# Fitting a nanobody to a helical patch on an HxlR-type protein

A binder that covers a polar group takes away its water, and usually has to offer a hydrogen bond in return. That is the problem at this site on an HTH hxlR-type domain-containing protein, where small hydrophobic side chains lie among hydroxyls, a histidine and charged residues on a mostly helical surface. A nanobody has to suit both kinds of chemistry at once.

Every structure and every verdict on binding here comes from computation, with no experiment behind it.

Target: MEKAKGTRSADADGAGAEQHHPAACDGALSKAFSFLGKRWNGVILATLQHGPLGFAELRRAVEGISDSVLSERLSELSAAGLAHREVEPGPPVTVRYRLTPDGTALMPILSELAGWASRHLPDTPTARRGGRG

Starting nanobody: DVQLVESGGGVVQPGGSLRLSCVASGYIKSFFYMGWYRQAPGKEREKVAHIFLNGFELYADSAKGRFTISRDESKNTVYLQMNSLRPEDTAAYYCRAGGLFSGPPYWGQGTLVTVSS

A model of the two together, with the target as the first chain:
Amino acid sequence: MEKAKGTRSADADGAGAEQHHPAACDGALSKAFSFLGKRWNGVILATLQHGPLGFAELRRAVEGISDSVLSERLSELSAAGLAHREVEPGPPVTVRYRLTPDGTALMPILSELAGWASRHLPDTPTARRGGRG
Amino acid sequence: DVQLVESGGGVVQPGGSLRLSCVASGYIKSFFYMGWYRQAPGKEREKVAHIFLNGFELYADSAKGRFTISRDESKNTVYLQMNSLRPEDTAAYYCRAGGLFSGPPYWGQGTLVTVSS
């Protein structure tokens, strides 16, 4: 997701009016959905509510994720300020992940969205048809 | 419309054991996690143990080594085996079930555990 210019017009002529952001809240919402729609980001965040957790614990709690994908997602969540990697020095060195204050603040928002979806959207067939998110 | 019913609380002496049960009216494999929380008088509710959909168990530091969470899918029940109980374990114990996100969690009514001489 690269919106370095911060300007969007969804389907108008598009490019010339960078300082006119009549859809500034639409841009922010679009950014949120692009980030949260990546497979595993929501599951990892939900799992970290129960943290702090080490990498191996996270991998076991998040069924089906590979090491390389989990590592990539944790890096992205950390860069976004939603998760924090803690290193405890000493023998042995221990690495654990936790939600940051910003990550924690996001969870009630996701909870309300899930509640709304549960009340208003039809049930999605669960993993029984393909097992993919 | 999911109901969680706890049982197994009671009065026990320090060092004793209790086994809590939580029977769910909904299919327990439809939750991302189920678990136990407790609340002592005048304190905030705190996590004790969770069991995730895939069977992974996670414990609060205060419970590690003394408590064991488990699940019996055929009885639609989650258990908390509590050993080596201490007076500070005295609390109301609540069963909780939640979805993938922290949507409105389901809570039981609680079962009281008292550890006293």

Numbering runs sequentially along each chain and follows no antibody scheme. Each round mutates the running best, initially the starting nanobody, whose binding loops are called CDR1, CDR2 and CDR3.

## Round 1: F32Y + N54S + F101Y + G103T

Phe32 in CDR1 rests on target Val43 and Ala46, while Asn54 in CDR2 meets target Glu63 and hydrogen-bonds to the Arg60 backbone. In CDR3, Phe101 covers target Gly42, Leu110 and Ala114, and the Gly103 backbone bonds to target Ser111. The calculation strongly favors the combination, which becomes the running best.

Tyr32 now hydrogen-bonds to target Thr47 and the Ala61 backbone, and Ser54 to the backbones of target Arg60 and Ala61. Tyr101 adds target Ala46 and Met107 and bonds through its backbone to Ser111, which binder Thr103 only grazes. New hydrogen bonds and broader packing probably both help, though no mutation can be credited alone.

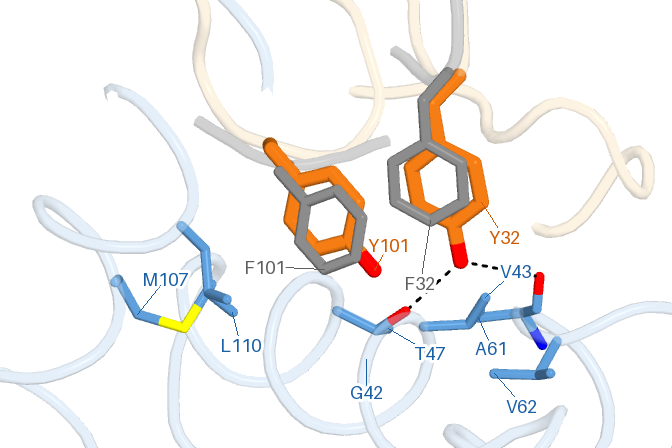
F101Y and F32Y, with old side chains gray and new ones orange, beside target residues in blue, including Gly42, Thr47, Ala61 and Met107. Each close-up shows one of several predicted models, with close polar atoms joined by dashes; the text goes by what most predictions agree on, which may be fewer bonds.

## Round 2: M34V + F56L

Met34 in CDR1 has no lasting contact with the target, and Phe56 in CDR2 lies against target Glu57, Arg60 and Ala61. This pair is disfavored by the calculation and is dropped.

Leu56 keeps the same partners, and binder Leu58 gains target Glu57. However, hydrogen bonds disappear between binder His50 and target His50, and between binder Ser54 and target Ala61. The cost could lie there or in altered packing within the nanobody around Val34.

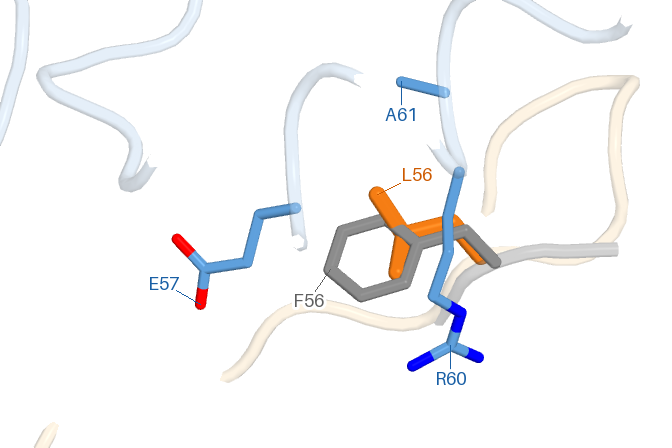
F56L beside target Glu57, Arg60 and Ala61.

## Round 3: F56Q + Y101S

Polar side chains replace binder Phe56, which touches target Glu57, Arg60 and Ala61, and binder Tyr101, which spans target Gly42, Ala46, Met107, Leu110 and Ala114. The result is strongly disfavored, so the running best stands.

The calculation finds no reliable placement for this variant. Removing so much aromatic surface is a plausible cause.

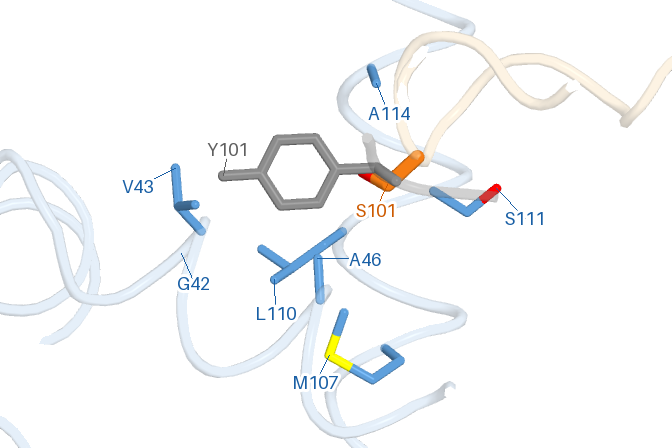
Y101S, laid onto the earlier design's pose, near target Gly42, Ala46, Met107, Leu110 and Ala114.

## Round 4: F56L + G98T

Binder Phe56, against target Glu57, Arg60 and Ala61, again becomes leucine. Its companion mutation is at Gly98 in CDR3, which has no regular target partner. This time the calculation favors the pair, and both mutations carry forward.

Thr98 settles against target His50, binder Tyr32 and Phe52 gain packing with target Thr47, and binder Leu58 reaches target Glu57. Leu56 keeps its partners, and the hydrogen bonds lost in round 2 vanish again, so they seem dispensable. The contrast suggests that G98T helps, that M34V hurts, or both.

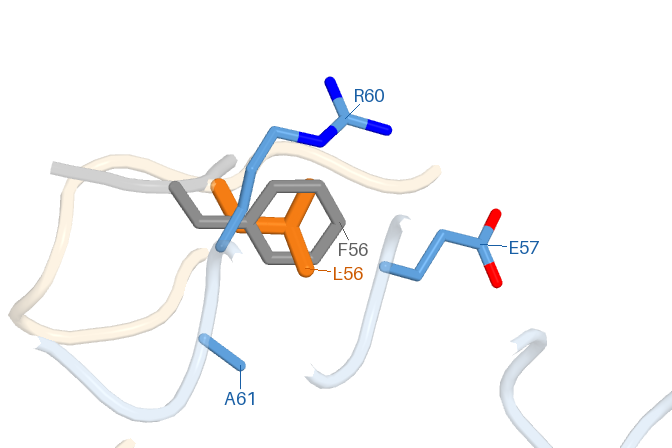
F56L with target Glu57, Arg60 and Ala61.

## Round 5: L100V + Y101H

In CDR3, Leu100 sits on target Val43 and Ala46, and Tyr101 on target Gly42, Ala46, Leu110 and Ala114. Changing both is strongly disfavored by the calculation, and neither mutation is kept.

No dependable complex emerges. Valine is shorter than leucine and histidine is smaller and more polar than tyrosine, so they may cover this hydrophobic patch poorly.

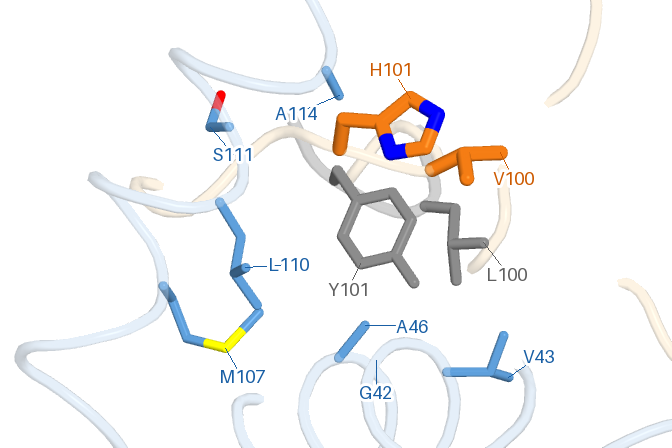
Y101H and L100V near target Gly42, Val43, Ala46, Leu110 and Ala114.

## Round 6: Y32S + S54A + L58F + L100Y

Binder Tyr32 hydrogen-bonds to target Thr47 and Ala61, and binder Ser54 to target Arg60. Leu58 in CDR2 contacts target Leu53 and Glu57, while binder Leu100 covers target Val43 and Ala46. The calculation strongly disfavors the set, leaving the running best unchanged.

The binding geometry is too uncertain to read. Serine probably cannot match tyrosine's reach, alanine has no hydroxyl, and the new rings may crowd spaces that suit leucine.

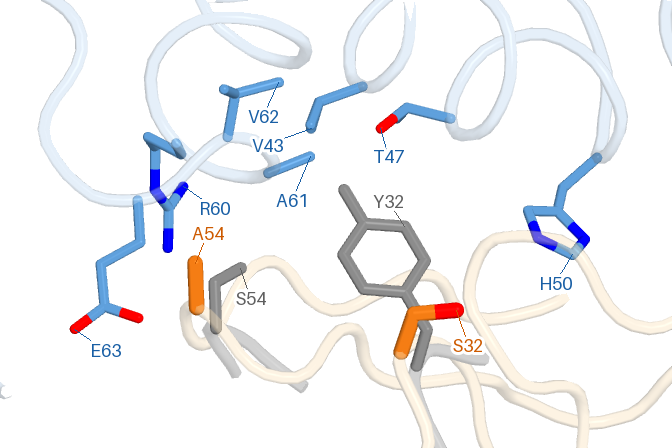
S54A and Y32S near target Thr47, Arg60, Ala61 and Glu63.

## Round 7: Y32R + Y33G + L100Y + Y101F

In CDR1, Tyr32 bonds to target Thr47 and Ala61, and Tyr33 leans on target His50. Binder Leu100 and Tyr101 share the patch around target Ala46. This variant is also strongly disfavored and is set aside.

It has no trustworthy pose, so blame is hard to assign. Losing both CDR1 rings could be enough, which leaves the conservative Y101F mutation unjudged.

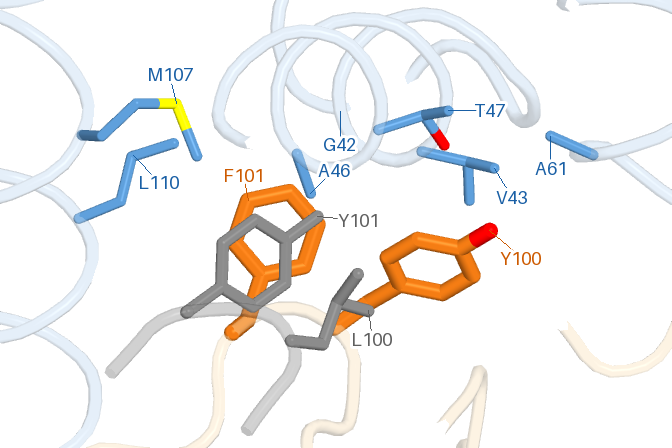
Y101F and L100Y near target Gly42, Val43, Ala46, Met107 and Leu110.

## Round 8: Y33T + H50L + F52T + T103N

Target His50 lies against binder Tyr33 and Phe52 and just brushes the nanobody's own His50 in CDR2. Phe52 also meets target Thr47 and Ala61, while binder Thr103 touches target Ser111 and bonds to it through its backbone. The mutations are strongly disfavored by the calculation and are discarded.

Binder Leu50 does contact target His50, but Thr33 hardly reaches it, Thr52 loses contact, and Asn103 lacks the backbone bond. Hydrogen bonds from binder Tyr32 and framework Lys47 also go. New ones to target Gln49 and Ala61 apparently cannot make up for these losses.

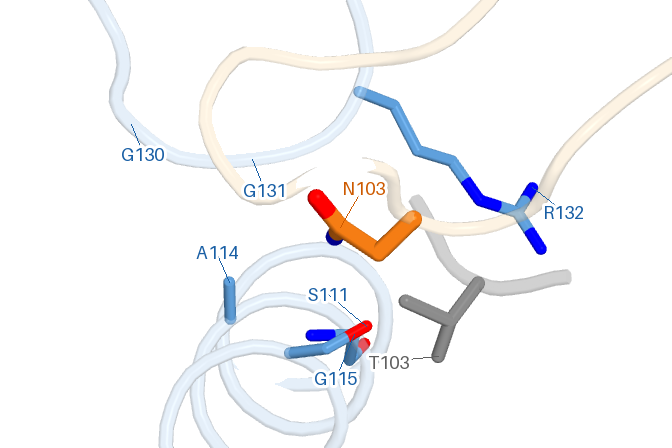
T103N, with the old binder laid onto the new pose, near target Ser111, Ala114 and Gly115.

## Round 9: G99Y + T103I

In CDR3, Gly99 makes no consistent target contact, and Thr103 engages only target Ser111. The calculation favors this pair, making it the running best.

Ile103 preserves the packing and backbone bond to target Ser111 and extends onto Met107 and Pro108. A larger hydrophobic side chain suits those neighbors and may explain the gain. Tyr99 finds no steady partner, although it could contribute by restricting the loop's shape.

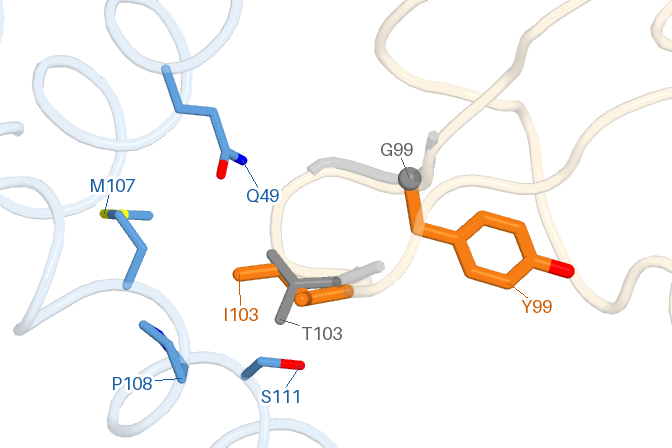
T103I and G99Y with target Gln49, Met107, Pro108 and Ser111.

## Round 10: K29S + F52Y + E57A + T98S

Binder Lys29 in CDR1 and Glu57 in CDR2 have no stable target contacts. Binder Phe52 touches target Thr47, His50 and Ala61, and binder Thr98 touches the same histidine. The calculation has no clear preference, so the running best stays.

Tyr52 keeps its partners, adds target Leu53 and bonds to the Thr47 backbone. Meanwhile, binder Ser98 only skims target His50, binder Arg96 loses its hydrogen bond to that residue, and Ser29 and Ala57 remain unengaged. Gains and losses may cancel.

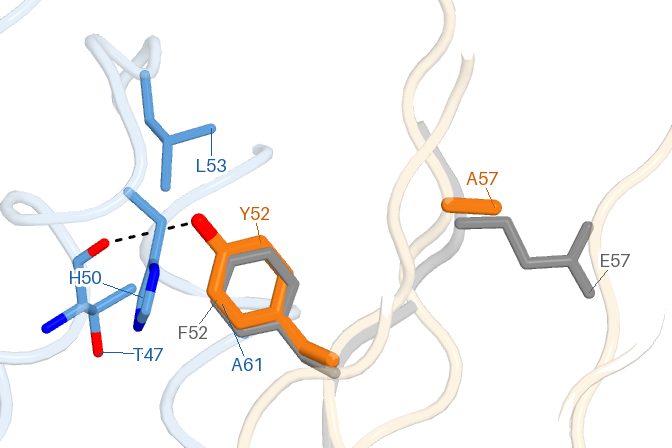
The binder's F52Y and E57A with target Thr47, His50, Leu53 and Ala61.

## Round 11: Y32Q + L56H

Binder Tyr32 bonds to target Thr47 and Ala61, while binder Leu56 rests on target Glu57 and Ala61. Their replacement is strongly disfavored and goes no further.

No convincing pose is found. Glutamine can form hydrogen bonds but lacks a rigid ring to position them, and histidine may be too polar for leucine's place.

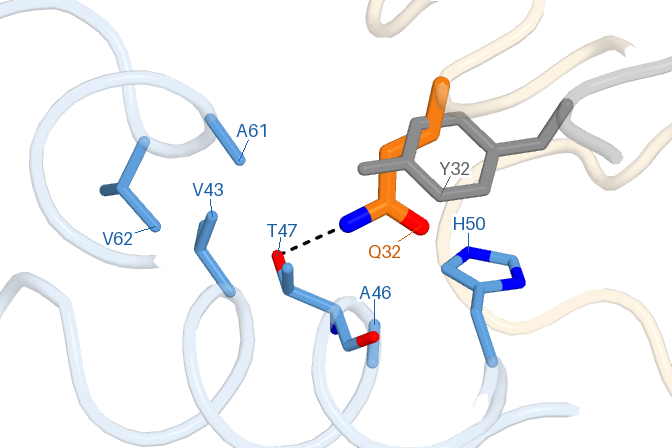
Y32Q near target Val43, Ala46, Thr47 and Ala61.

## Round 12: S30R + M34V + L58V + P104T

Of these binder residues, only Leu58 consistently touches the target, at Leu53 and Glu57. Ser30 and Met34 sit in CDR1, and Pro104 in CDR3. The calculation strongly disfavors the group, and the running best holds.

Binder Arg30 and Val34 make no steady contact, and Val58 scarcely reaches its partners. Thr104 bonds to target Ser111, but binder Leu100 and Tyr101 lose target Ala46, and Tyr101 loses a hydrogen bond to the target's Val43 backbone. Such scattered losses suggest a wider shift in fit.

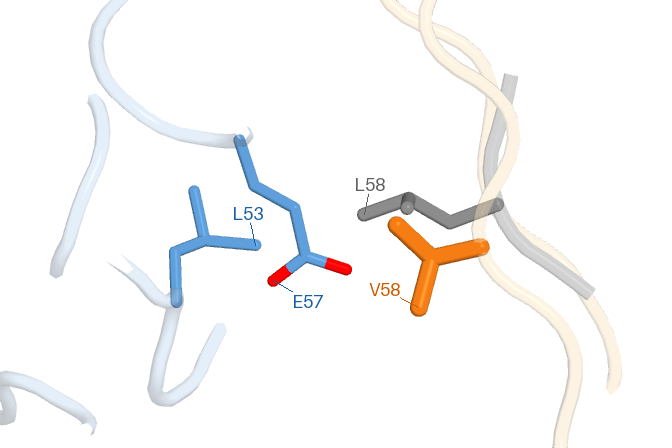
L58V beside target Leu53 and Glu57.

## Round 13: Y32T + Y33L + F52L + S102D

Binder Tyr32, Tyr33 and Phe52 together cover target Thr47, His50 and Ala61, while Ser102 in CDR3 grazes target Ser111. These mutations are strongly disfavored by the calculation, and none is retained.

The nanobody cannot be placed with confidence. Stripping out the aromatic cluster is a likely cause, though the added negative charge may also matter.

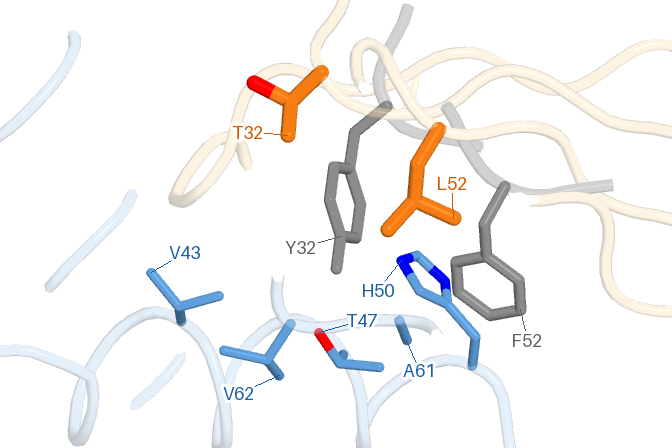
F52L and Y32T near target Thr47, His50 and Ala61.

## Round 14: Y32N + S54V

Binder Tyr32 bonds to target Thr47 and Ala61. Binder Ser54 bonds to the target's Arg60 backbone and nestles against Ala61 and Glu63. Strongly disfavored, the pair leaves the running best in place.

Without a reliable pose, the explanation is tentative: asparagine may be too short, and valine puts a branched hydrocarbon beside polar backbone.

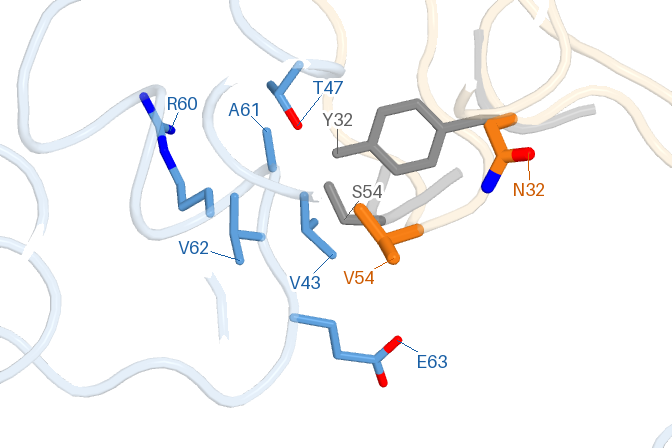
S54V and Y32N near target Thr47, Arg60, Ala61 and Glu63.

## Round 15: Y33T + F52W

Binder Tyr33 and Phe52 both contact target His50, and Phe52 also meets target Thr47 and Ala61. The calculation strongly disfavors this exchange, which is not adopted.

Thr33 still touches target His50, but Trp52 lies on target Leu53 and Ala61, giving up Thr47 and His50. The larger ring may fit poorly, although the smaller side chain at binder position 33 could share the blame.

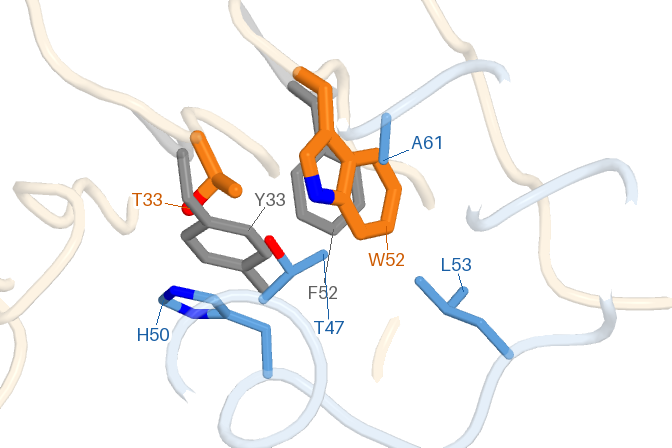
F52W and Y33T near target Thr47, His50, Leu53 and Ala61.

## What this target wants

The best design overall comes from round 9 and carries F32Y + N54S + F56L + G98T + G99Y + F101Y + G103I. The calculation strongly favors it over the start and predicts its interface with confidence.

Final nanobody: DVQLVESGGGVVQPGGSLRLSCVASGYIKSFYYMGWYRQAPGKEREKVAHIFLSGLELYADSAKGRFTISRDESKNTVYLQMNSLRPEDTAAYYCRATYLYSIPPYWGQGTLVTVSS

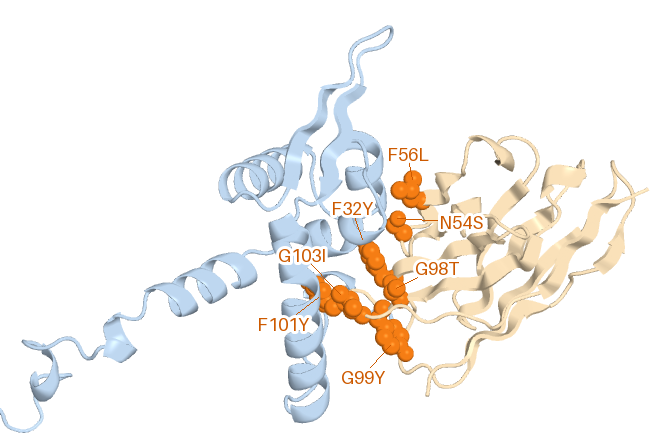
The final complex, with the target pale blue, the binder pale orange and side chains that differ from the start as orange spheres.

The predictions favor an aromatic cluster around target Thr47, His50 and Ala61. Binder Tyr32 supplies both packing and hydrogen bonds, alongside Tyr33 and Phe52, and tyrosine appears tolerable at 52. Binder Thr98 adds packing against target His50, while binder Lys47 and Arg96 hydrogen-bond to it. In CDR2, the preferred design has a small hydroxyl side chain at 54 beside the target backbone, with leucines at 56 and 58.

For CDR3, the predictions favor hydrophobic coverage: Leu100 on target Val43 and Ala46, Tyr101 reaching from target Gly42 to Leu110 and Ala114, and Ile103 on target Met107 and Pro108. The loop's backbone supplies hydrogen bonds to target Ser111.

The predictions disfavor combinations that replace the binder's tyrosines at 32, 33 or 101, put a nonaromatic residue or tryptophan at 52, remove the hydroxyl at 54, make 56 polar, resize the leucines at 58 or 100, or include M34V. Because every round changes several residues, these preferences are firmer as a pattern than at any single position.